# Designing a minibinder for a sucrose phosphatase-like protein

The target is a bacterial sucrose phosphatase-like domain-containing protein.

Target sequence: MTTLALPSEAARKIRYLLTDVDDTITTGGKLLPETFQALHRLHGAGIQIVPVTGGCAGWCDQIARTWPVAAVIGENGAFHITKDAGNRLIYHRWQEEETQSANQGKILETAFEILAQCPSLQLAKDQSFRLADVAIDYNQDVSRAPQEEVDFALGAFRRAGINAKASSIHINAWIGDFNKAKAARKLLGDKFGLQEQAMHEMVLYAGDAPNDEPMFAFFPNSVGMANIRPHWNSLSHHPAFVTEAESGLGFVEMADALLTAQTEQEGGESIKNSIGKPAKRAGNSVS

Starting minibinder: MKKLSKEEKEIFYAILNIAIFDMEDYVDETYLEYNKIEFDYDSGDSSYSKEDVKKAKKKYKDAEKFWADLVKLKFEVYKELKS

Here is the predicted structure of the unmutated complex.
């Protein structure tokens, strides 16, 4: 495996951090004090943070209210949450509310058929807080289910025409043409006015699992937490940088590296590294 | 139909694992290509047509369905071997 460090020039251009939550920010389902402090340090440096999660709307509401974030993309892109000038939450849904509710009901029908055949799986305990998707728990409030049951569940949803992907803890199933990448690109355009070129230059993506691969493919500035390493050979698209620490401590490491690189950009090159390079390139050159 | 012995079921299970492993990579590859083509088309890139998006989506969905069929067969064998 080749690990590439994020170059200081690329790091200097980063103004936005899109990040998965489970086992990227959290560590074994917990938010460590060090990781929460890292979120605040990034925010204090002017980095716009957007968690991108398969987590339920109830979890996303808490994140939007209490974390130093600009927005939250939830249930794998089914909606995102912003705050208005008065700090009131605004939900932006990918589909009309009535359509999302009806689709969720259809997904639940298939989910119950799966659960009847898979004794190690259960509906996620947070299902009642979800607006659009269905989550089957295979590794959060149950012992890790046999891979045969996880694969069967994925196949059963997909055979029914339902999109399904596994995270480190859940099988998430949804109906609709949204996904994390589409939701992220739409949010970056709508809220921040970014065109694709700016997305490539100014956005850092952080993730830890194979379901982050489409984000690694789209965002050239990307970081994997160390717990991505067991999956490395199964990925077609790799993050540009991999932390030494896992999960939330890896997130701290990434934040430290990013902020250090941005601080040092004004001090320029050391004499031994880049003699005679006094000017730095501002942003992206326009042609 | 001829009933498979336990040893033959174990061989079939192993063959299904190999096929599923290969198909996982192929499904991922076709998914990423479909997303890229769809994104470029939706963004106004004249390099791709609406038909290109449909073709990429079909390729991905066909791969996904084949993977799902293999997994269903593996699960049936898994249950028989476990019992």
């Amino acid at each position: 495996m080749t690990t590439l460090a994020l170059p200081s020039e690329a790091a200097r251009k980063i103004r936005y951090l899109l990040t998965d939550v489970d086992d990227t920010i959290t560590t074994g389902g917990k938010l460590l004090p060090e990781t929460f402090q890292a979120l605040h340090r990034l925010h204090g440096a002017g980095i716009q943070i957007v968690p991108v999660t398969g987590g339920c709307a109830g979890w996303c509401d808490q994140i939007a209210r209490t974390w130093p974030v600009a927005a939250v993309i939830g249930e794998n892109g089914a909606f995102h949450i912003t705050k208005d000038a008065g700090n009131r939450l605004i939900y932006h849904r990918w589909q009309e509310e009535e359509t999302q509710s009806a689709n969720q009901g259809k997904i639940l029908e298939t989910a119950f058929e799966i659960l009847a055949q898979c004794p190690s799986l259960q509906l996620a305990k947070d299902q009642s807080f979800r607006l659009a998707d269905v989550a089957i728990d295979y590794n959060q409030d149950v012992s890790r289910a046999p891979q045969e049951e996880v694969d069967f569940a994925l196949g059963a949803f997909r055979r029914a025409g339902i999109n399904a992907k596994a995270s480190s803890i859940h099988i998430n199933a949804w109906i609709g043409d949204f996904n994390k990448a589409k939701a992220a690109r739409k949010l970056l355009g709508d809220k921040f006015g970014l065109q694709e070129q700016a997305m490539h230059e100014m956005v850092l993506y952080a993730g830890d699992a194979p379901n982050d691969e489409p984000m690694f493919a789209f965002f050239p500035n990307s970081v994997g937490m160390a717990n991505i390493r067991p999956h490395w050979n199964s990925l077609s698209h790799h993050p540009a940088f991999v932390t030494e620490a896992e999960s939330g401590l890896g997130f701290v490491e990434m934040a430290d590296a990013l902020l250090t690189a941005q601080t040092e950009q004004e001090g320029g090159e050391s004499i031994k590294n880049s003699i005679g390079k006094p000017a730095k390139r501002a942003g992206n050159s326009v042609s | 139909m001829k009933k498979l012995s336990k040893e033959e079921k174990e061989i079939f299970y192993a063959i299904l694992n190999i096929a599923i492993f290969d198909m996982e990579d192929y499904v991922d590859e076709t998914y990423l290509e479909y997303n890229k083509i769809e994104f470029d088309y939706d963004s106004g890139d004249s390099s791709y047509s609406k038909e290109d998006v449909k073709k990429a989506k079909k390729k991905y969905k066909d791969a996904e369905k084949f993977w799902a069929d293999l997994v269903k067969l593996k699960f049936e064998v898994y249950k028989e071997l476990k019992s």

All structures and binding effects here are computed predictions, not measurements.

## Contacts along both binder helices

The first mutant is E38T/A68S. The binder's E38 forms a salt bridge with the target's K182, while its A68 rests against the target's G155 and R159. With these swaps, the binder is predicted to grip much more loosely than the starting design, which stays as the baseline. S68 keeps the same neighbours, but T38 finds no lasting partner. Either the lost charge pair or a hydroxyl in a snug spot could be responsible.

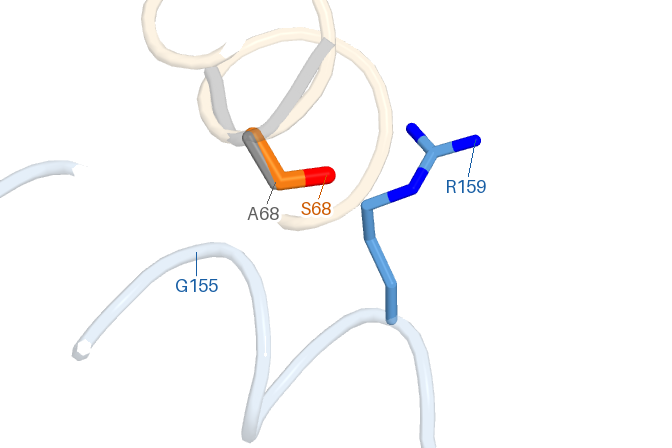
A68S beside the target's G155 and R159, with the old side chain gray, the new one orange and target residues blue. Only one of the repeated predictions is pictured each time, with dashes for its possible hydrogen bonds; only those that persist from model to model count as bonds in the text.

Y31S/E64Y replaces a tyrosine lying against the target's K165 and a glutamate paired with its R158. Predicted binding is severely impaired. No reliable bound arrangement emerges, so the cost of losing the ring or the salt bridge can only be guessed.

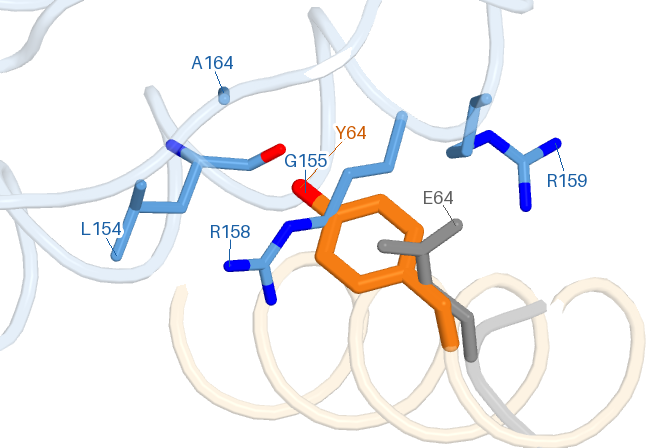
E64Y overlaid on the earlier design's pose, near target residues L154, G155, R158, R159 and A164.

F39Y/W67K alters an aromatic residue on each helix. F39 touches the target's R185, E196 and F218, and W67 covers its D151, L154 and R158. The expected effect on affinity is strongly detrimental. The mutant cannot be placed with confidence, perhaps because lysine lacks tryptophan's broad face or tyrosine's hydroxyl fits poorly.

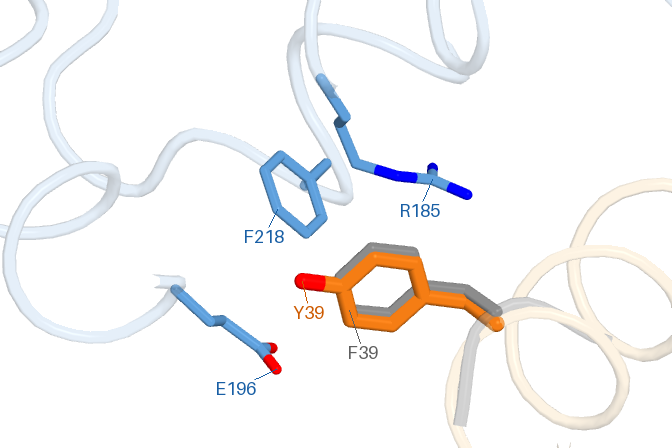
F39Y superimposed on the earlier design's pose, with the target's R185, E196 and F218.

## The edges of the interface

In D28N/Y78W, the original aspartate has no steady partner, and the tyrosine leans on the target's E148. This variant's engagement with the target likely intensifies, and it becomes the baseline. W78 spreads across the target's P146, E148 and E149, while N28 stays unengaged and the binder's K79 loses a hydrogen bond to the target's Q117. The wider ring is a plausible cause, though neither swap is tested alone.

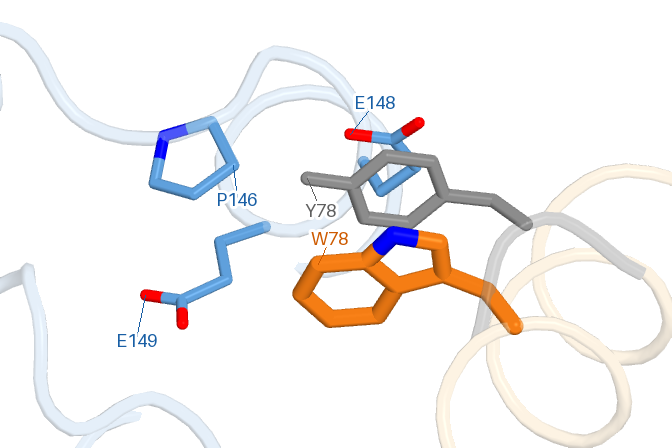
Y78W beside the target's P146, E148 and E149.

Next comes D40K/K65M. D40 makes no lasting contact, and K65 only grazes the target's R158. Once both swaps are made, the binder is expected to hold on more tightly than the baseline, so both carry forward. K40 forms a salt bridge with the target's E196, and M65 lies against its R159. Both may suit the local charges, placing a base by an acid and a neutral chain by the arginines.

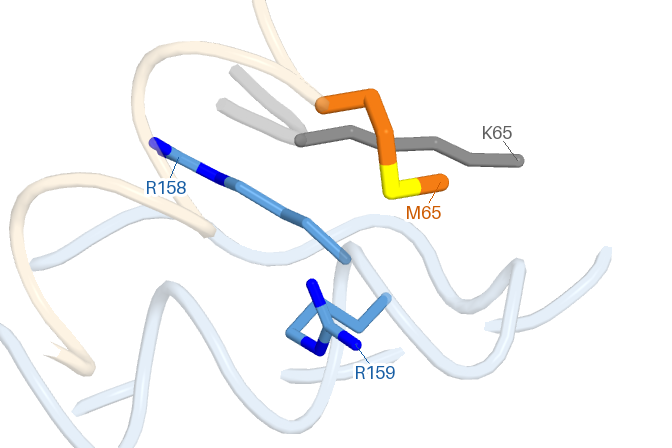
K65M next to the target's R158 and R159.

## The patches around the target's F218, G155 and F152

F39L/A68V changes the ring against the target's R185, E196 and F218, and the alanine against its G155 and R159. Modelled binding is impaired, and the baseline stands. Of those target partners, L39 retains only R185, whereas V68 keeps both of alanine's. Leucine may be too small to span its patch, and valine may be a tight fit.

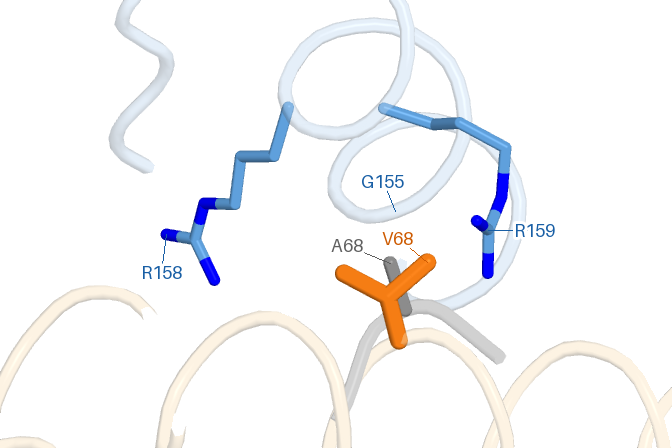
A68V with the target's G155, R158 and R159.

F39L/F75L pairs the same leucine swap with one at F75, which nestles among the target's Q117, C118, E148, E149 and F152. The computed effect on affinity is very detrimental. L39 again reaches only R185, and L75 no longer packs against Q117 or C118. Flat rings probably fill these sites better than shorter, branched chains.

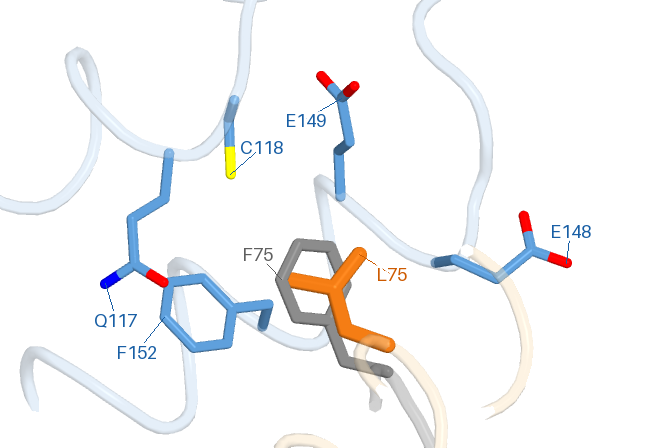
F75L among the target's Q117, C118, E148, E149 and F152.

## Beside the target's P214 and N163

L32M/K61W replaces a leucine touching the target's P214 and a lysine hydrogen-bonded to its N163. Engagement likely remains steady, and neither swap is kept. M32 meets the target's E213, P214 and H237, while W61 trades the hydrogen bond for packing against its R158, G161 and N163. Touching more surface does not guarantee better predicted binding.

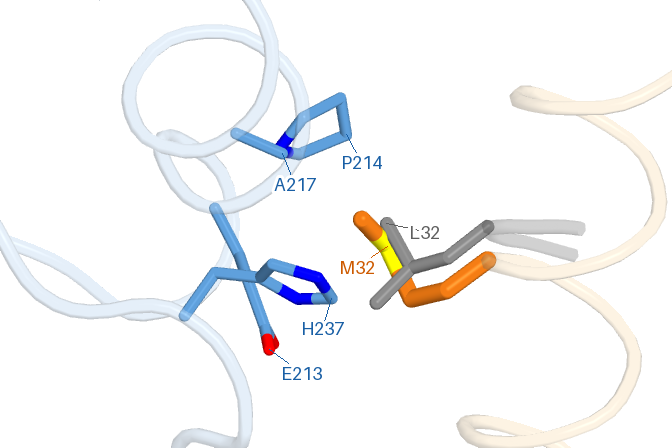
L32M near the target's E213, P214, A217 and H237.

## Along the target helix from E148 to R159

E38Q/F75Y neutralizes the partner of the target's K182 and adds a hydroxyl to the ring beside its C118 and F152. With this pair in place, the predicted grip is far looser than the baseline's. Q38 merely brushes K182, while Y75 keeps most of the packing and hydrogen-bonds to the backbone of the target's Q117. As with E38T, the missing salt bridge is a suspect, though burying a hydroxyl could also be costly.

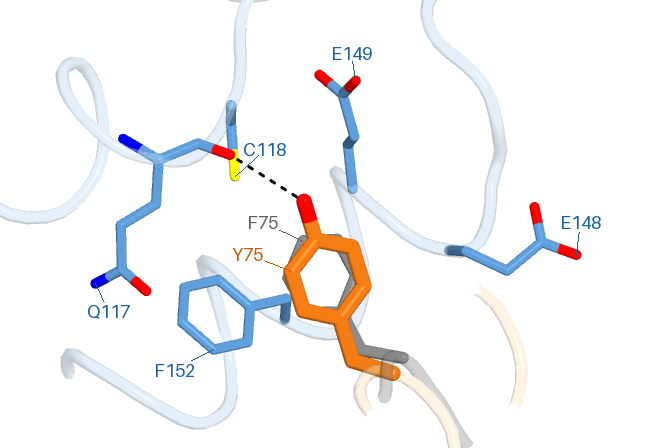
F75Y with the target's Q117, C118, E148, E149 and F152.

In Y13Q/V71I, the original tyrosine hydrogen-bonds to the target's E148, and the valine touches its D151. Binding is predicted to be impaired. Q13 has no steady partner, and although I71 still meets D151, the binder's W67 no longer does. The lost hydrogen bond may matter, or the bulkier isoleucine may disturb its neighbour.

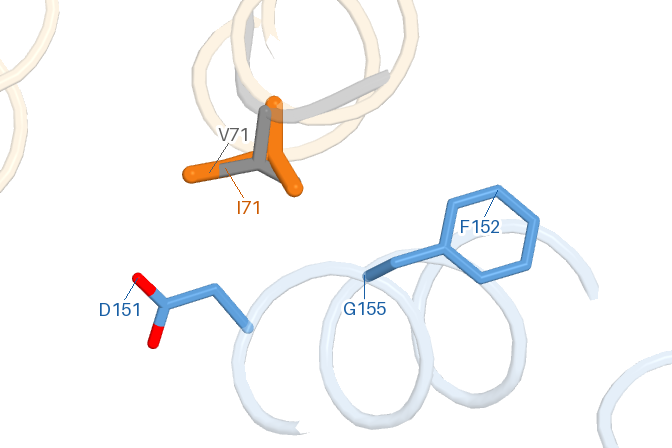
V71I beside the target's D151, F152 and G155.

F39H/A68F revisits the ring by the target's F218 and the alanine facing its G155. The expected effect on affinity is heavily detrimental, and no dependable complex is found. Glycine lets another helix approach closely, so a phenyl ring opposite it may not fit. Histidine also makes binder position 39 more polar.

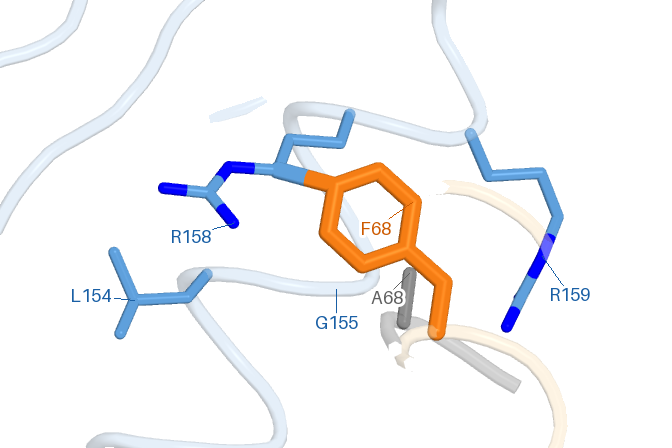
A68F with the target's L154, G155, R158 and R159.

W78R/K79H replaces the tryptophan covering the target's P146, E148 and E149, and a lysine just skimming its Q117. Engagement likely fades sharply. R78 forms a salt bridge with E148 but gives up the packing, and H79 makes no lasting contact. The binder's K74 also loses a salt bridge to the target's D151, and F75 loses part of its packing. The new charge pair seems a poor trade.

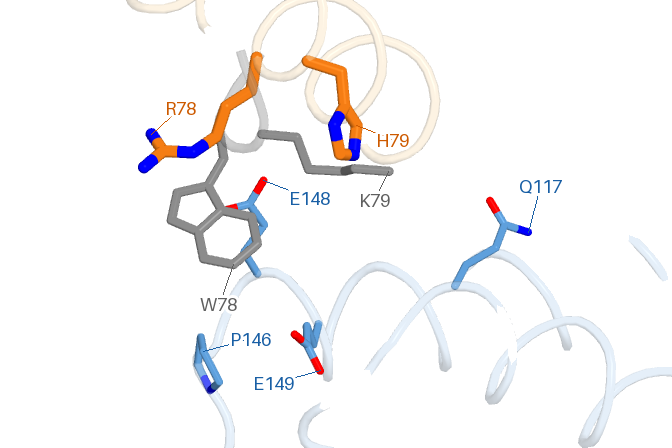
W78R/K79H near the target's Q117, P146, E148 and E149.

V71F/F75N changes the valine on the target's D151 and the ring between its C118 and F152. After these swaps, the binder is expected to hold far more loosely than the baseline. Its position on the target is uncertain, but crowding at binder position 71 and a poorly filled site at 75 are both plausible.

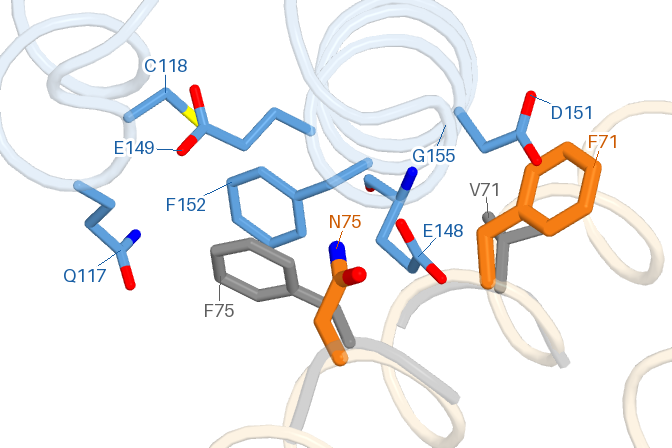
V71F/F75N laid onto the earlier design's pose, with target residues including C118, E148, D151 and F152.

## Around the target's R158 and R185

L32I/W67F alters the leucine on the target's P214 and the tryptophan across its D151, L154, G155 and R158. Predicted binding is preserved, and the baseline is unchanged. I32 shifts to the target's E213 and H237, and F67 keeps all its partners but D151. The binder's E24 gains a salt bridge with R158. A smaller aromatic appears adequate here.

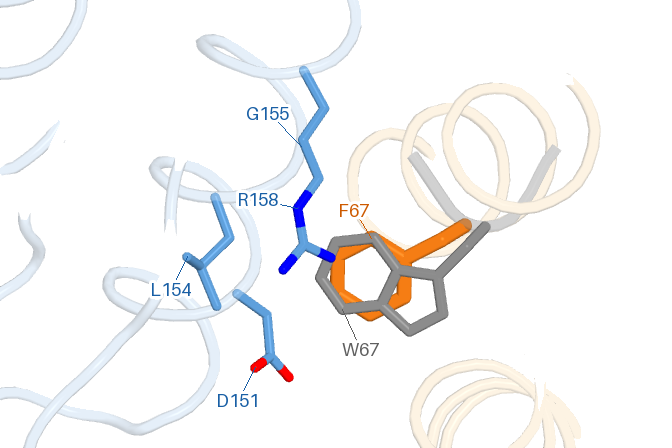
W67F beside the target's D151, L154, G155 and R158.

F39N/A68Y replaces the ring on the target's R185, E196 and F218, along with the methyl group on its G155 and R159. The modelled effect on affinity is strongly detrimental. There is no trustworthy structure to explain why, but the result fits a need for a large nonpolar group at binder position 39, a small one at 68, or both.

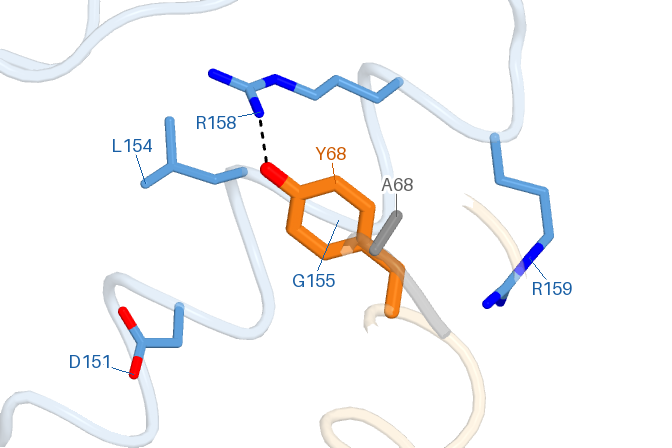
A68Y with the target's D151, L154, G155, R158 and R159.

In N35D/V71A, the original asparagine lightly brushes the target's N179, R185 and P214, and the valine sits on its D151. Engagement likely intensifies, making this mutant the baseline. D35 forms a salt bridge with R185, and A71 still reaches D151. The binder's Y34 gains a hydrogen bond to the target's K182, while Y31 leaves the target's K165. The charge pair, an easier fit for alanine, or both could account for the gain.

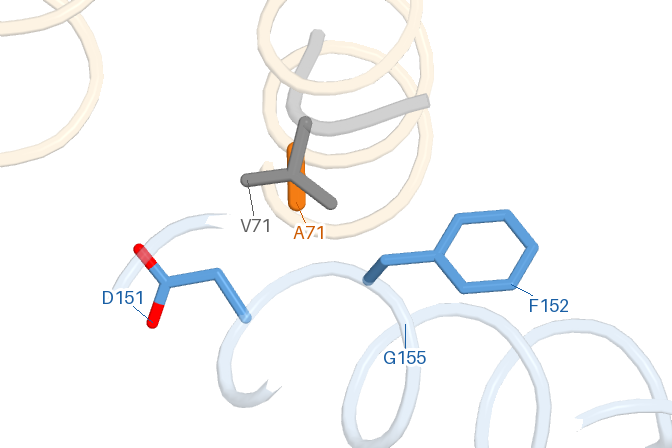
V71A next to the target's D151, F152 and G155.

## What this target wants from a binder

The best design combines D28N/Y78W, D40K/K65M and N35D/V71A. It is predicted to bind far better than the start, with a confidently modelled interface.

Final sequence: MKKLSKEEKEIFYAILNIAIFDMEDYVNETYLEYDKIEFKYDSGDSSYSKEDVKKAKKKYKDAEMFWADLAKLKFEVWKELKS

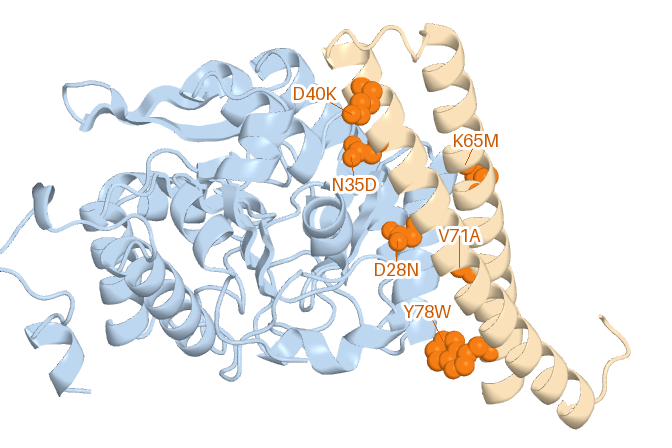
The final complex, with the target pale blue, the binder pale orange and side chains that differ from the start as orange spheres.

Because the swaps come in pairs, preferences at single positions are inferences. The predictions favor a binder anchored by aromatics: F39 against the target's R185, E196 and F218, F75 against its C118, E148, E149 and F152, and W78 over its P146, E148 and E149. Either tryptophan or phenylalanine seems to serve at binder position 67, and position 32 tolerates other nonpolar chains.

They also favor matched charges, with the binder's D35, E38 and K40 facing the target's R185, K182 and E196, and its E64 and K74 facing the target's R158 and D151. Neutral M65 suits the target's R159, and Y13 keeps a hydrogen bond to its E148. Alanine is favored at binder positions 68 and 71, where room appears limited.

The predictions argue against adding bulk at those alanines, removing the acids at 38 and 64, or exchanging the aromatic anchors for aliphatic, polar or charged side chains.